# Mutating a helical minibinder against RuvC

The binder covers a mostly helical surface of RuvC, the bacterial crossover junction endodeoxyribonuclease. The surface combines a hydrophobic patch, a loop with exposed backbone and a rim of charged side chains. The 84-residue minibinder meets it with its first and third helices.

Target sequence: MLVLGVDPGSNVTGYGLVEKKNHQLTCVHFGLIKPPAKAPFYQRIYHIFRGIEDIMAHYGPGEMAIEDIFYAKNVKSSLKLGHARGAILVAAAHRGIGVFEYSPLEIKKSVVGYGRAAKEQVRTMVRVILKLKEEPALDASDALAVAVCHLNWSRFATLTANPRHEGSRK

Starting binder sequence: SEQEEKDTKIWLEVMKEELKEAKKVLEKFKNTKDRELYNELVYLYEEYQKVYERAKKTKSIEDAREFVDLMFEANAVEALLEAQ

Here is the predicted structure of the unmutated complex.
């Protein structure tokens, strides 16, 4: 199963593609979407939408995993983050793929084993888990982390019969 | 390399912190009725300890990945306990 993880941001959006095959997690691709800084905000949002849509068209992920907005950021850019996140959600809906949301604590516990992990610990364990040869940019590493979390959580959801992460969170 | 040595220090610290968290999880479920599932969790955390002691000596990334596999398995068992 191929999952697209997304770390939304109005200035930089990170993405990562992780495949689970034969109980092995492998990174297929990762990168950043950087809208032009001087473009009007509505064009920056369109750039994010097109970037995510192009990635989905190229790689064909079956599902998207994204950090929950109530846990992702604490302040100033909340509205701009919400707009960027909205564009990403529309891209997933347009392609008919399911979207699954995770709290920061769930992501950290899944990747590192405990929820109070430092960001550097999460980044390092992403490289260990996915056998990365290079260090991804911070936002791409965060996107890979949510993809790993989803692939592990989907195993937990099957074991516990708990579907609360699929699109039902409102 | 310099990056590999930094990574080794970090994942060894992650293993150490995970073992501290494992102790808290075992205390949380110590009175659970499902003794078989609880004992499975104990077994997995005992395997954690063995892998951690080996990894401190070998500093092998393969030991770090074995630890990750045990961590994923223990998280699944914990989730089953939590659902009860």
């Amino acid at each position: 199963m191929l999952v697209l993880g997304v770390d939304p941001g109005s200035n930089v959006t990170g993405y990562g593609l992780v495949e689970k095959k034969n109980h092995q997690l492998t990174c297929v691709h990762f990168g950043l979407i950087k809208p032009p800084a001087k473009a009007p905000f509505y064009q920056r949002i369109y750039h994010i939408f097109r970037g995510i849509e192009d990635i989905m068209a190229h790689y064909g992920p079956g599902e998207m995993a994204i950090e929950d907005i109530f846990y992702a950021k604490n302040v100033k850019s909340s509205l701009k983050l919400g707009h960027a996140r909205g564009a990403i959600l529309v891209a997933a809906a347009h392609r008919g793929i399911g979207v699954f949301e995770y709290s920061p604590l769930e992501i950290k516990k899944s990747v590192v084993g405990y929820g109070r992990a430092a960001k550097e610990q999460v980044r390092t364990m992403v490289r260990v888990i996915l056998k990365l040869k290079e260090e991804p940019a911070l936002d791409a590493s965060d996107a890979l982390a949510v993809a790993v979390c989803h692939l592990n959580w989907s195993r937990f959801a099957t074991l516990t019969a708990n579907p609360r992460h699929e699109g039902s969170r409102k | 390399s310099e990056q590999e040595e930094k990574d080794t220090k970090i994942w060894l610290e992650v293993m150490k912190e995970e073992l501290k968290e494992a102790k808290k999880v075992l205390e949380k479920f110590k009175n659970t009725k499902d003794r078989e599932l609880y004992n499975e969790l104990v077994y997995l955390y005992e395997e954690y300890q063995k892998v951690y002691e080996r990894a401190k000596k070998t500093k092998s990334i393969e030991d770090a990945r074995e630890f990750v596999d045990l961590m994923f398995e223990a998280n699944a068992v914990e989730a089953l306990l939590e659902a009860q």

All structures and binding outcomes here come from computation, not measurement. Each design is made from, and compared with, the best binder so far, called the template.

## Design 1: F72I

With F72I, the binder is expected to bind less tightly. Its Phe72, on helix 3, rests against the target's Leu25, Ile129 and Asn152. The mutant cannot be placed reliably, but the smaller, branched isoleucine plausibly fails to span this patch. The starting sequence remains the template.

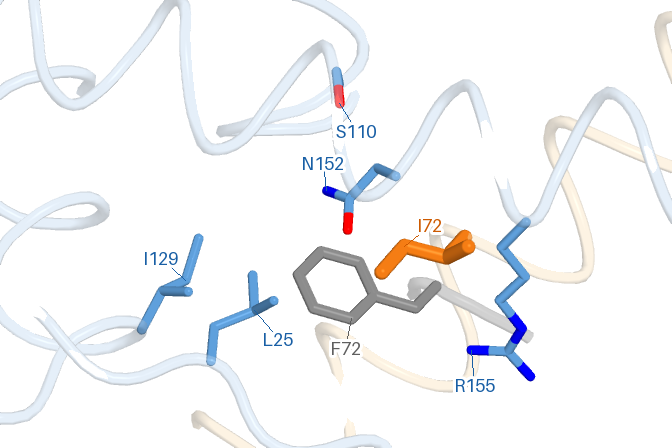
F72I near target Leu25, Ile129 and Asn152, with the old side chain gray, the new one orange and target residues blue. Only one of the repeated predictions is pictured each time, with dashes for its possible hydrogen bonds; the text goes by what most predictions agree on, which may be fewer bonds.

## Design 2: F72W

With F72W in place, the binder is predicted to outbind the template by a wide margin. Tryptophan keeps the phenylalanine's partners, reaches target Val148 and hydrogen bonds to the backbone of target Ser110, while its own backbone bonds to target Arg155. A larger ring that can also donate a hydrogen bond seems to suit this site.

Elsewhere, binder Lys6 gains a salt bridge to target Glu120, and binder Leu80 replaces Ala83 against target Thr160. Binder Glu21 and Lys24 disengage from target Arg116. F72W is carried forward.

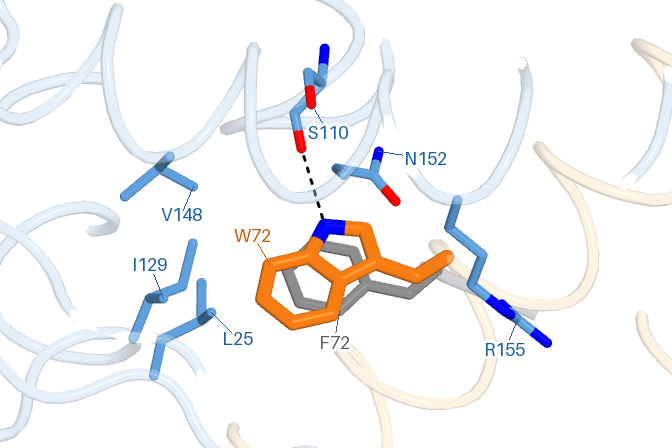
F72W among target Leu25, Ser110, Ile129, Val148, Asn152 and Arg155.

## Design 3: I10Q and E73N

If the binder takes on I10Q and E73N, the complex is predicted to form far less readily. In the template, Ile10 on helix 1 lies against target Glu120, Gln121 and Thr124, whereas Glu73 on helix 3 only grazes target Arg155.

No dependable bound structure emerges. Losing isoleucine's nonpolar packing against the carbon portions of those polar residues is a plausible cause, but neither mutation is tested alone. Both are dropped.

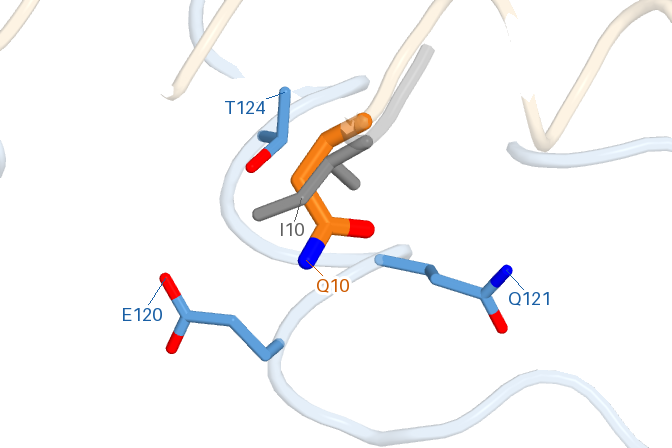
I10Q beside target Glu120, Gln121 and Thr124.

## Design 4: V68F and E73V

In the modelled complex, V68F with E73V is a strongly affinity-reducing change. Binder Val68, on helix 3, contacts target Ile129, while phenylalanine there meets target Val112 and Met125 instead. Binder position 73 trades a faint contact with target Arg155 for one with Phe156.

Binder Trp72 loses target Leu25, and binder Ala79 loses target Phe156. Binder Glu17 and Glu21 gain salt bridges to target Arg116, though binder Lys24 also brings a like charge near it. The bulky ring may displace helix 3, but E73V could contribute, especially as design 3 also replaces Glu73. The template stays.

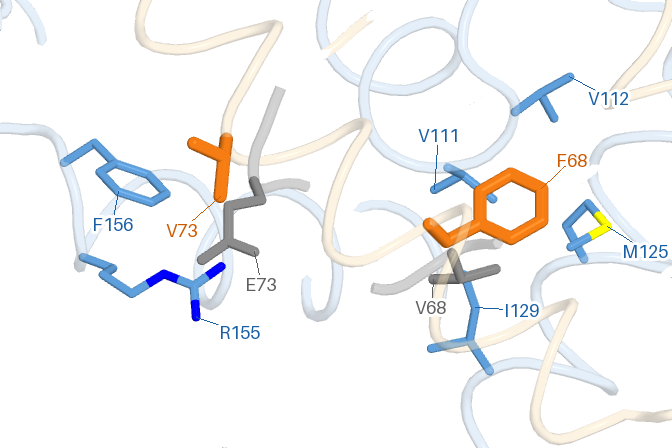
V68F and E73V with target Val112, Met125, Ile129, Arg155 and Phe156.

## Design 5: K6E and E17D

Together, K6E and E17D seem to hurt predicted binding. Both lie on helix 1. Reversing the charge at position 6 removes the salt bridge to target Glu120. Binder Asp17 keeps the glutamate's packing against target Tyr114 and adds hydrogen bonds to it and to target Gln121, while binder Met71 picks up target Val111. The lost charge pair may outweigh these gains, although the two effects cannot be separated. Neither mutation is kept.

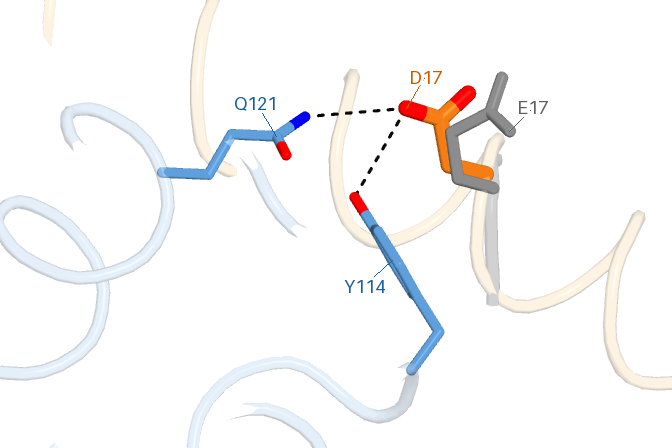
E17D next to target Tyr114 and Gln121.

## Design 6: V14L

With V14L, computed affinity is greatly diminished versus the template. Binder Val14, on helix 1, nestles among target Val112, Gln121 and Met125, and the mutant has no trustworthy placement. Leucine is also hydrophobic but is longer and branches farther out, which suggests a site with little spare room. Valine stays.

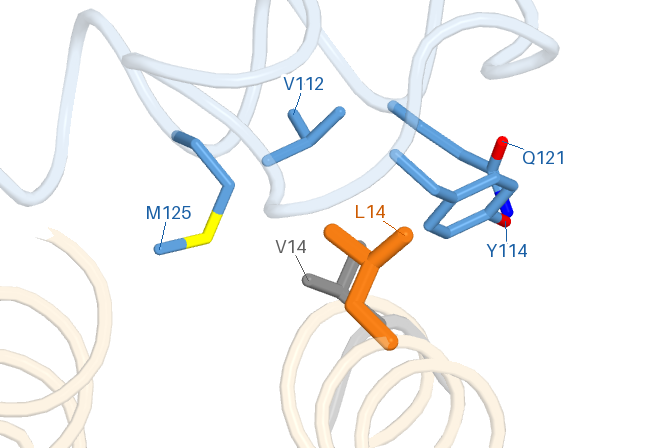
V14L among target Val112, Tyr114, Gln121 and Met125.

## Design 7: M71G and L80V

With M71G and L80V, both on helix 3, the binder is expected to bind less tightly. Its Met71 covers target Val112 and Gly113, where glycine makes no lasting contact. Its Leu80 leans on target Thr160, which valine scarcely reaches. Reduced packing and glycine's tendency to destabilize helices could both matter. The pair is discarded.

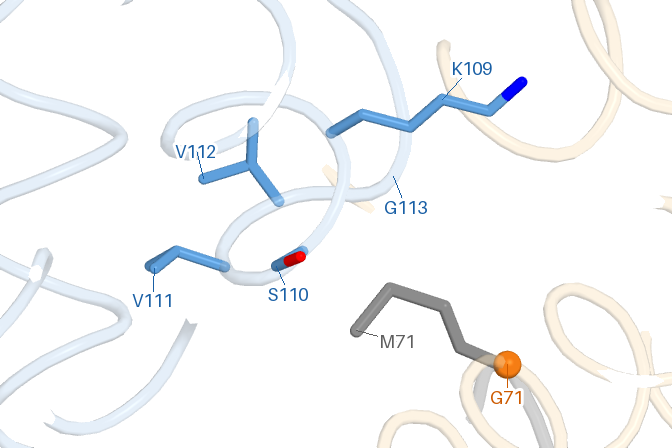
M71G alongside the target stretch from Lys109 to Gly113.

## Design 8: N75Q and L80E

With N75Q and L80E in place, the binder is predicted to outbind the template. Binder Asn75, on helix 3, merely brushes target Lys109, Ser110, Asn152 and Phe156. Glutamine, one methylene longer, hydrogen bonds to that lysine's backbone and to target Asn152.

Farther along the helix, Glu80 gives up the leucine's contact with target Thr160. The amide's longer reach is an appealing explanation, though neither mutation is isolated. Both enter the template.

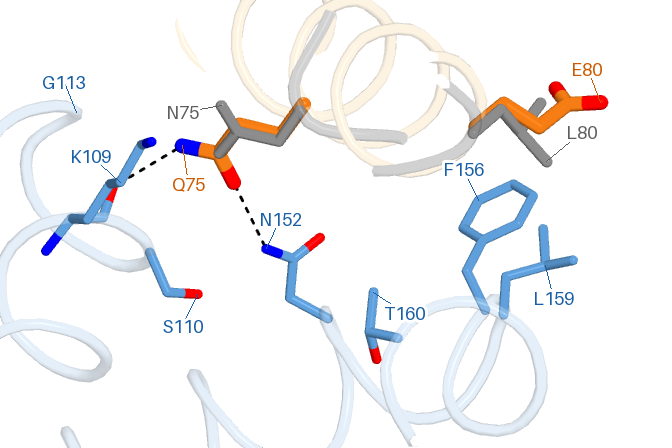
N75Q and L80E with target Lys109, Asn152, Phe156 and Thr160.

## Design 9: E13F

If the binder undergoes E13F, the complex is expected to form less readily. Glu13, on binder helix 1, hardly meets target Gln121, whereas phenylalanine packs against it. The added contact does not explain the decline, though a largely exposed ring may be a poor trade for a well-solvated charge. Glutamate is retained.

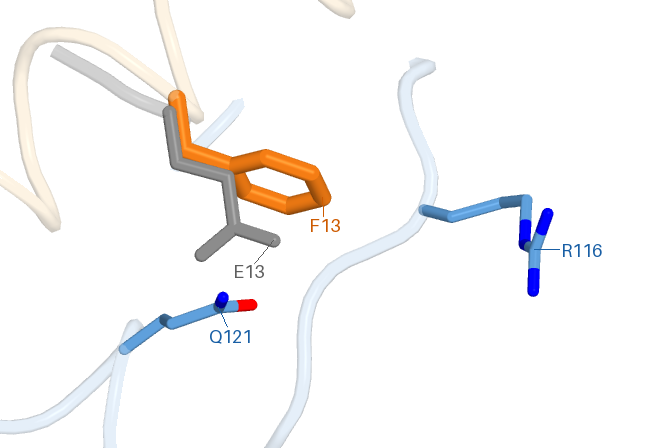
E13F near target Arg116 and Gln121.

## Design 10: R65Y

In the modelled complex, R65Y is a roughly affinity-neutral change. Binder Arg65, on helix 3, hydrogen bonds to the backbone of target Val128 and lies along target Lys131. Tyrosine loses the bond but packs against both residues, perhaps an even exchange. The template keeps arginine.

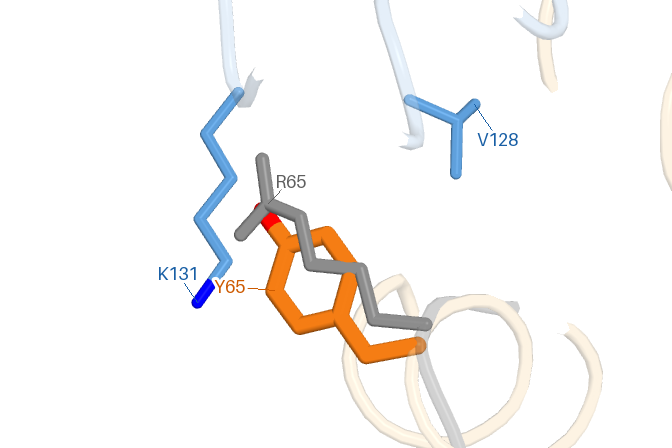
R65Y beside target Val128 and Lys131.

## Design 11: E18N

E18N seems to help predicted binding a great deal. Binder Glu18, on helix 1, sits against target Gly113. Asparagine preserves that contact, adds target Tyr114 and hydrogen bonds to the backbone of target Val112.

An amide can donate a hydrogen bond to a backbone carbonyl, which a charged carboxylate cannot, and it costs less to remove from water. Both properties probably suit this stretch of exposed backbone. E18N joins the template.

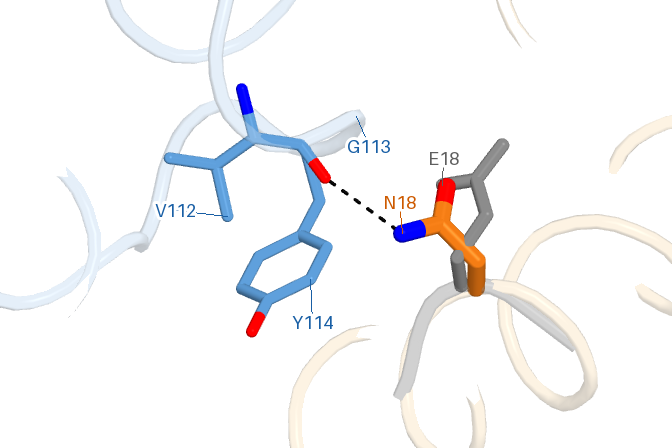
E18N against target Val112, Gly113 and Tyr114.

## Design 12: R65Y

With R65Y, now on the template carrying Asn18, computed affinity is about retained. Arginine and tyrosine both rest on target Val128 and Lys131, and only arginine bonds to the valine's backbone. That bond again looks dispensable when a ring supplies the packing. The mutation is not adopted.

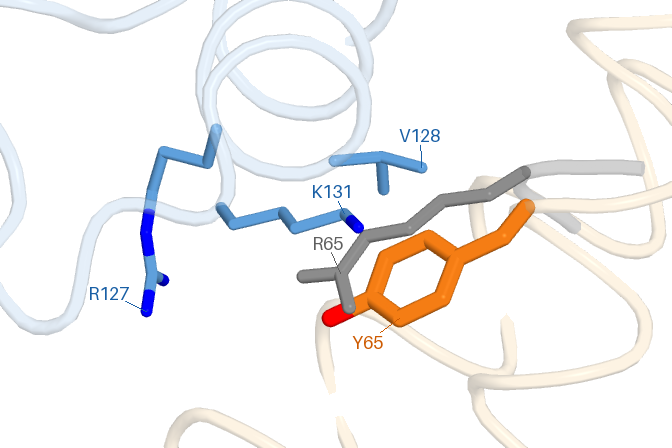
R65Y with target Arg127, Val128 and Lys131.

## Design 13: Q3F

With Q3F, the binder is expected to bind about as tightly. Its Gln3, near the start of helix 1, skims target Arg127 and Glu135, and phenylalanine finds no stable partner. Binder Asn18 also loses its packing against target Tyr114, at no evident cost. Position 3 appears peripheral, and the template is unchanged.

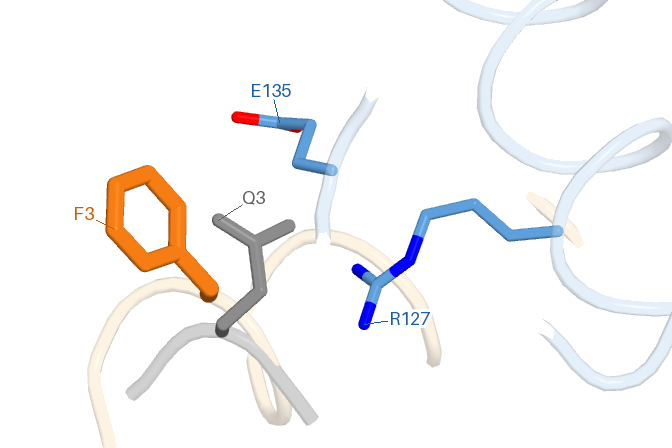
Q3F near target Arg127 and Glu135.

## Design 14: E21D and E80Q

With E21D and E80Q in place, the binder is predicted to roughly match the template. In this template Glu21, on helix 1, touches target Tyr114 and once more forms a salt bridge with target Arg116. The shorter aspartate keeps only the salt bridge, which may suffice. On binder helix 3, neither Glu80 nor Gln80 engages the target steadily. Neither mutation is carried forward.

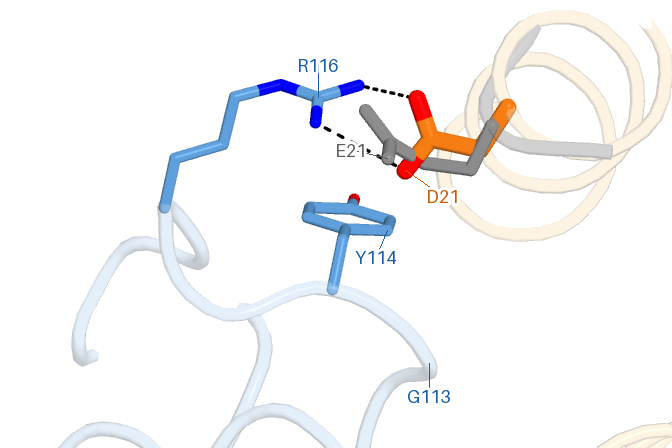
E21D beside target Gly113, Tyr114 and Arg116.

## Design 15: D7H

If the binder undergoes D7H, the complex is expected to form about as readily. Binder Asp7, on helix 1, contacts target Thr124 and forms a salt bridge with target Arg127. Histidine packs against both and hydrogen bonds to target Arg127 and Glu135, apparently compensating for the lost charge pair. Aspartate stays.

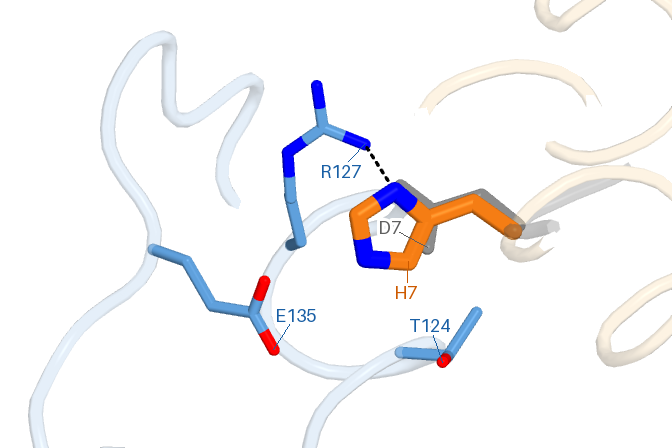
D7H among target Thr124, Arg127 and Glu135.

## Design 16: Q75F

For the modelled complex, Q75F is essentially affinity-neutral. In the current template, Gln75 on helix 3 bonds to the backbone of target Lys109 and lies against target Phe156. Phenylalanine packs against both without the bond, so nonpolar contact may stand in for it. The template keeps glutamine.

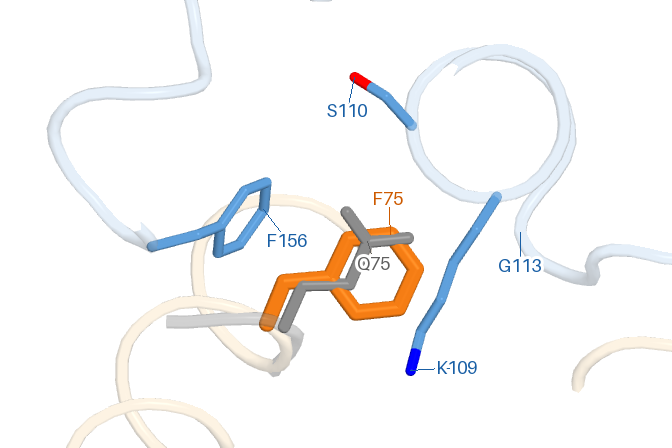
Q75F with target Lys109, Ser110, Gly113 and Phe156.

## Design 17: E40R and R65Y

E40R with R65Y seems neutral for predicted binding. Position 40, on binder helix 2, has no persistent target contact with either charge. Binder Tyr65 again keeps the packing against target Val128 and Lys131 while forfeiting the backbone bond, and binder Ala79 gains contact with target Phe156. The result resembles R65Y alone, suggesting that E40R matters little. Neither is adopted.

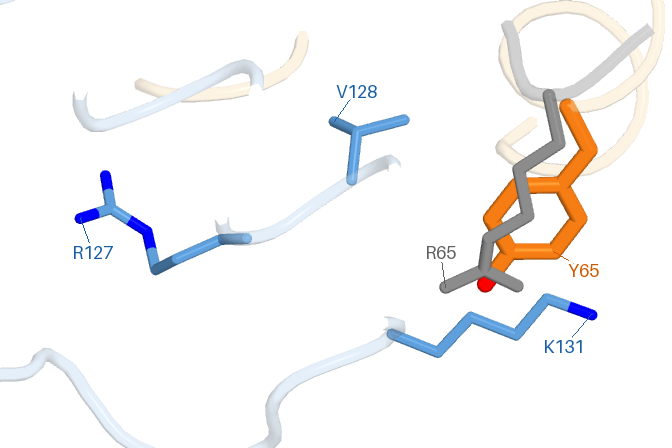
R65Y next to target Arg127, Val128 and Lys131.

## The resulting binder

The best binder is design 11, which carries E18N, F72W, N75Q and L80E. It is predicted to bind far better than the starting sequence, and its interface is modelled with confidence.

Final binder sequence: SEQEEKDTKIWLEVMKENLKEAKKVLEKFKNTKDRELYNELVYLYEEYQKVYERAKKTKSIEDAREFVDLMWEAQAVEAELEAQ

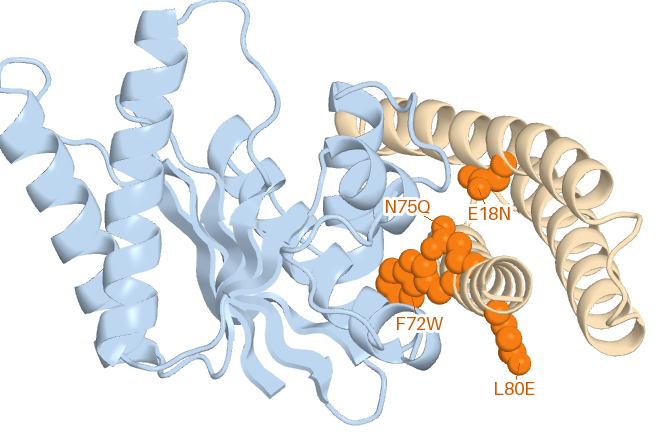
The whole final complex, with the target pale blue, the binder pale orange and the side chains changed by E18N, F72W, N75Q and L80E as orange spheres.

## What this surface wants from a binder

The predictions favor closely fitted hydrophobic packing combined with hydrogen bonds to the target backbone between Lys109 and Val112. The clearest preferences are tryptophan at binder position 72, which spans the hydrophobic patch and bonds to target Ser110, and asparagine at position 18, which bonds to target Val112. Glutamine at binder position 75 is favored together with Glu80, and phenylalanine at 75 does about as well.

Around these, the predictions favor keeping the binder's compact Val14. They also support its nonpolar Ile10, Val68 and Met71, and Lys6 opposite target Glu120, although that evidence comes from paired mutations. Binder positions 3, 7, 21, 40 and 65 tolerate the replacements tried without a clear gain.

The predictions argue against isoleucine at binder position 72, leucine at 14 and phenylalanine at 13. With less certainty, they also warn against a polar residue at 10, a bulky ring at 68, glycine at 71, a negative charge at 6 and the loss of Glu73. Extra contacts alone do not ensure better predicted binding: the largest gains come where a side chain keeps its existing packing, extends it and adds a hydrogen bond to the target backbone.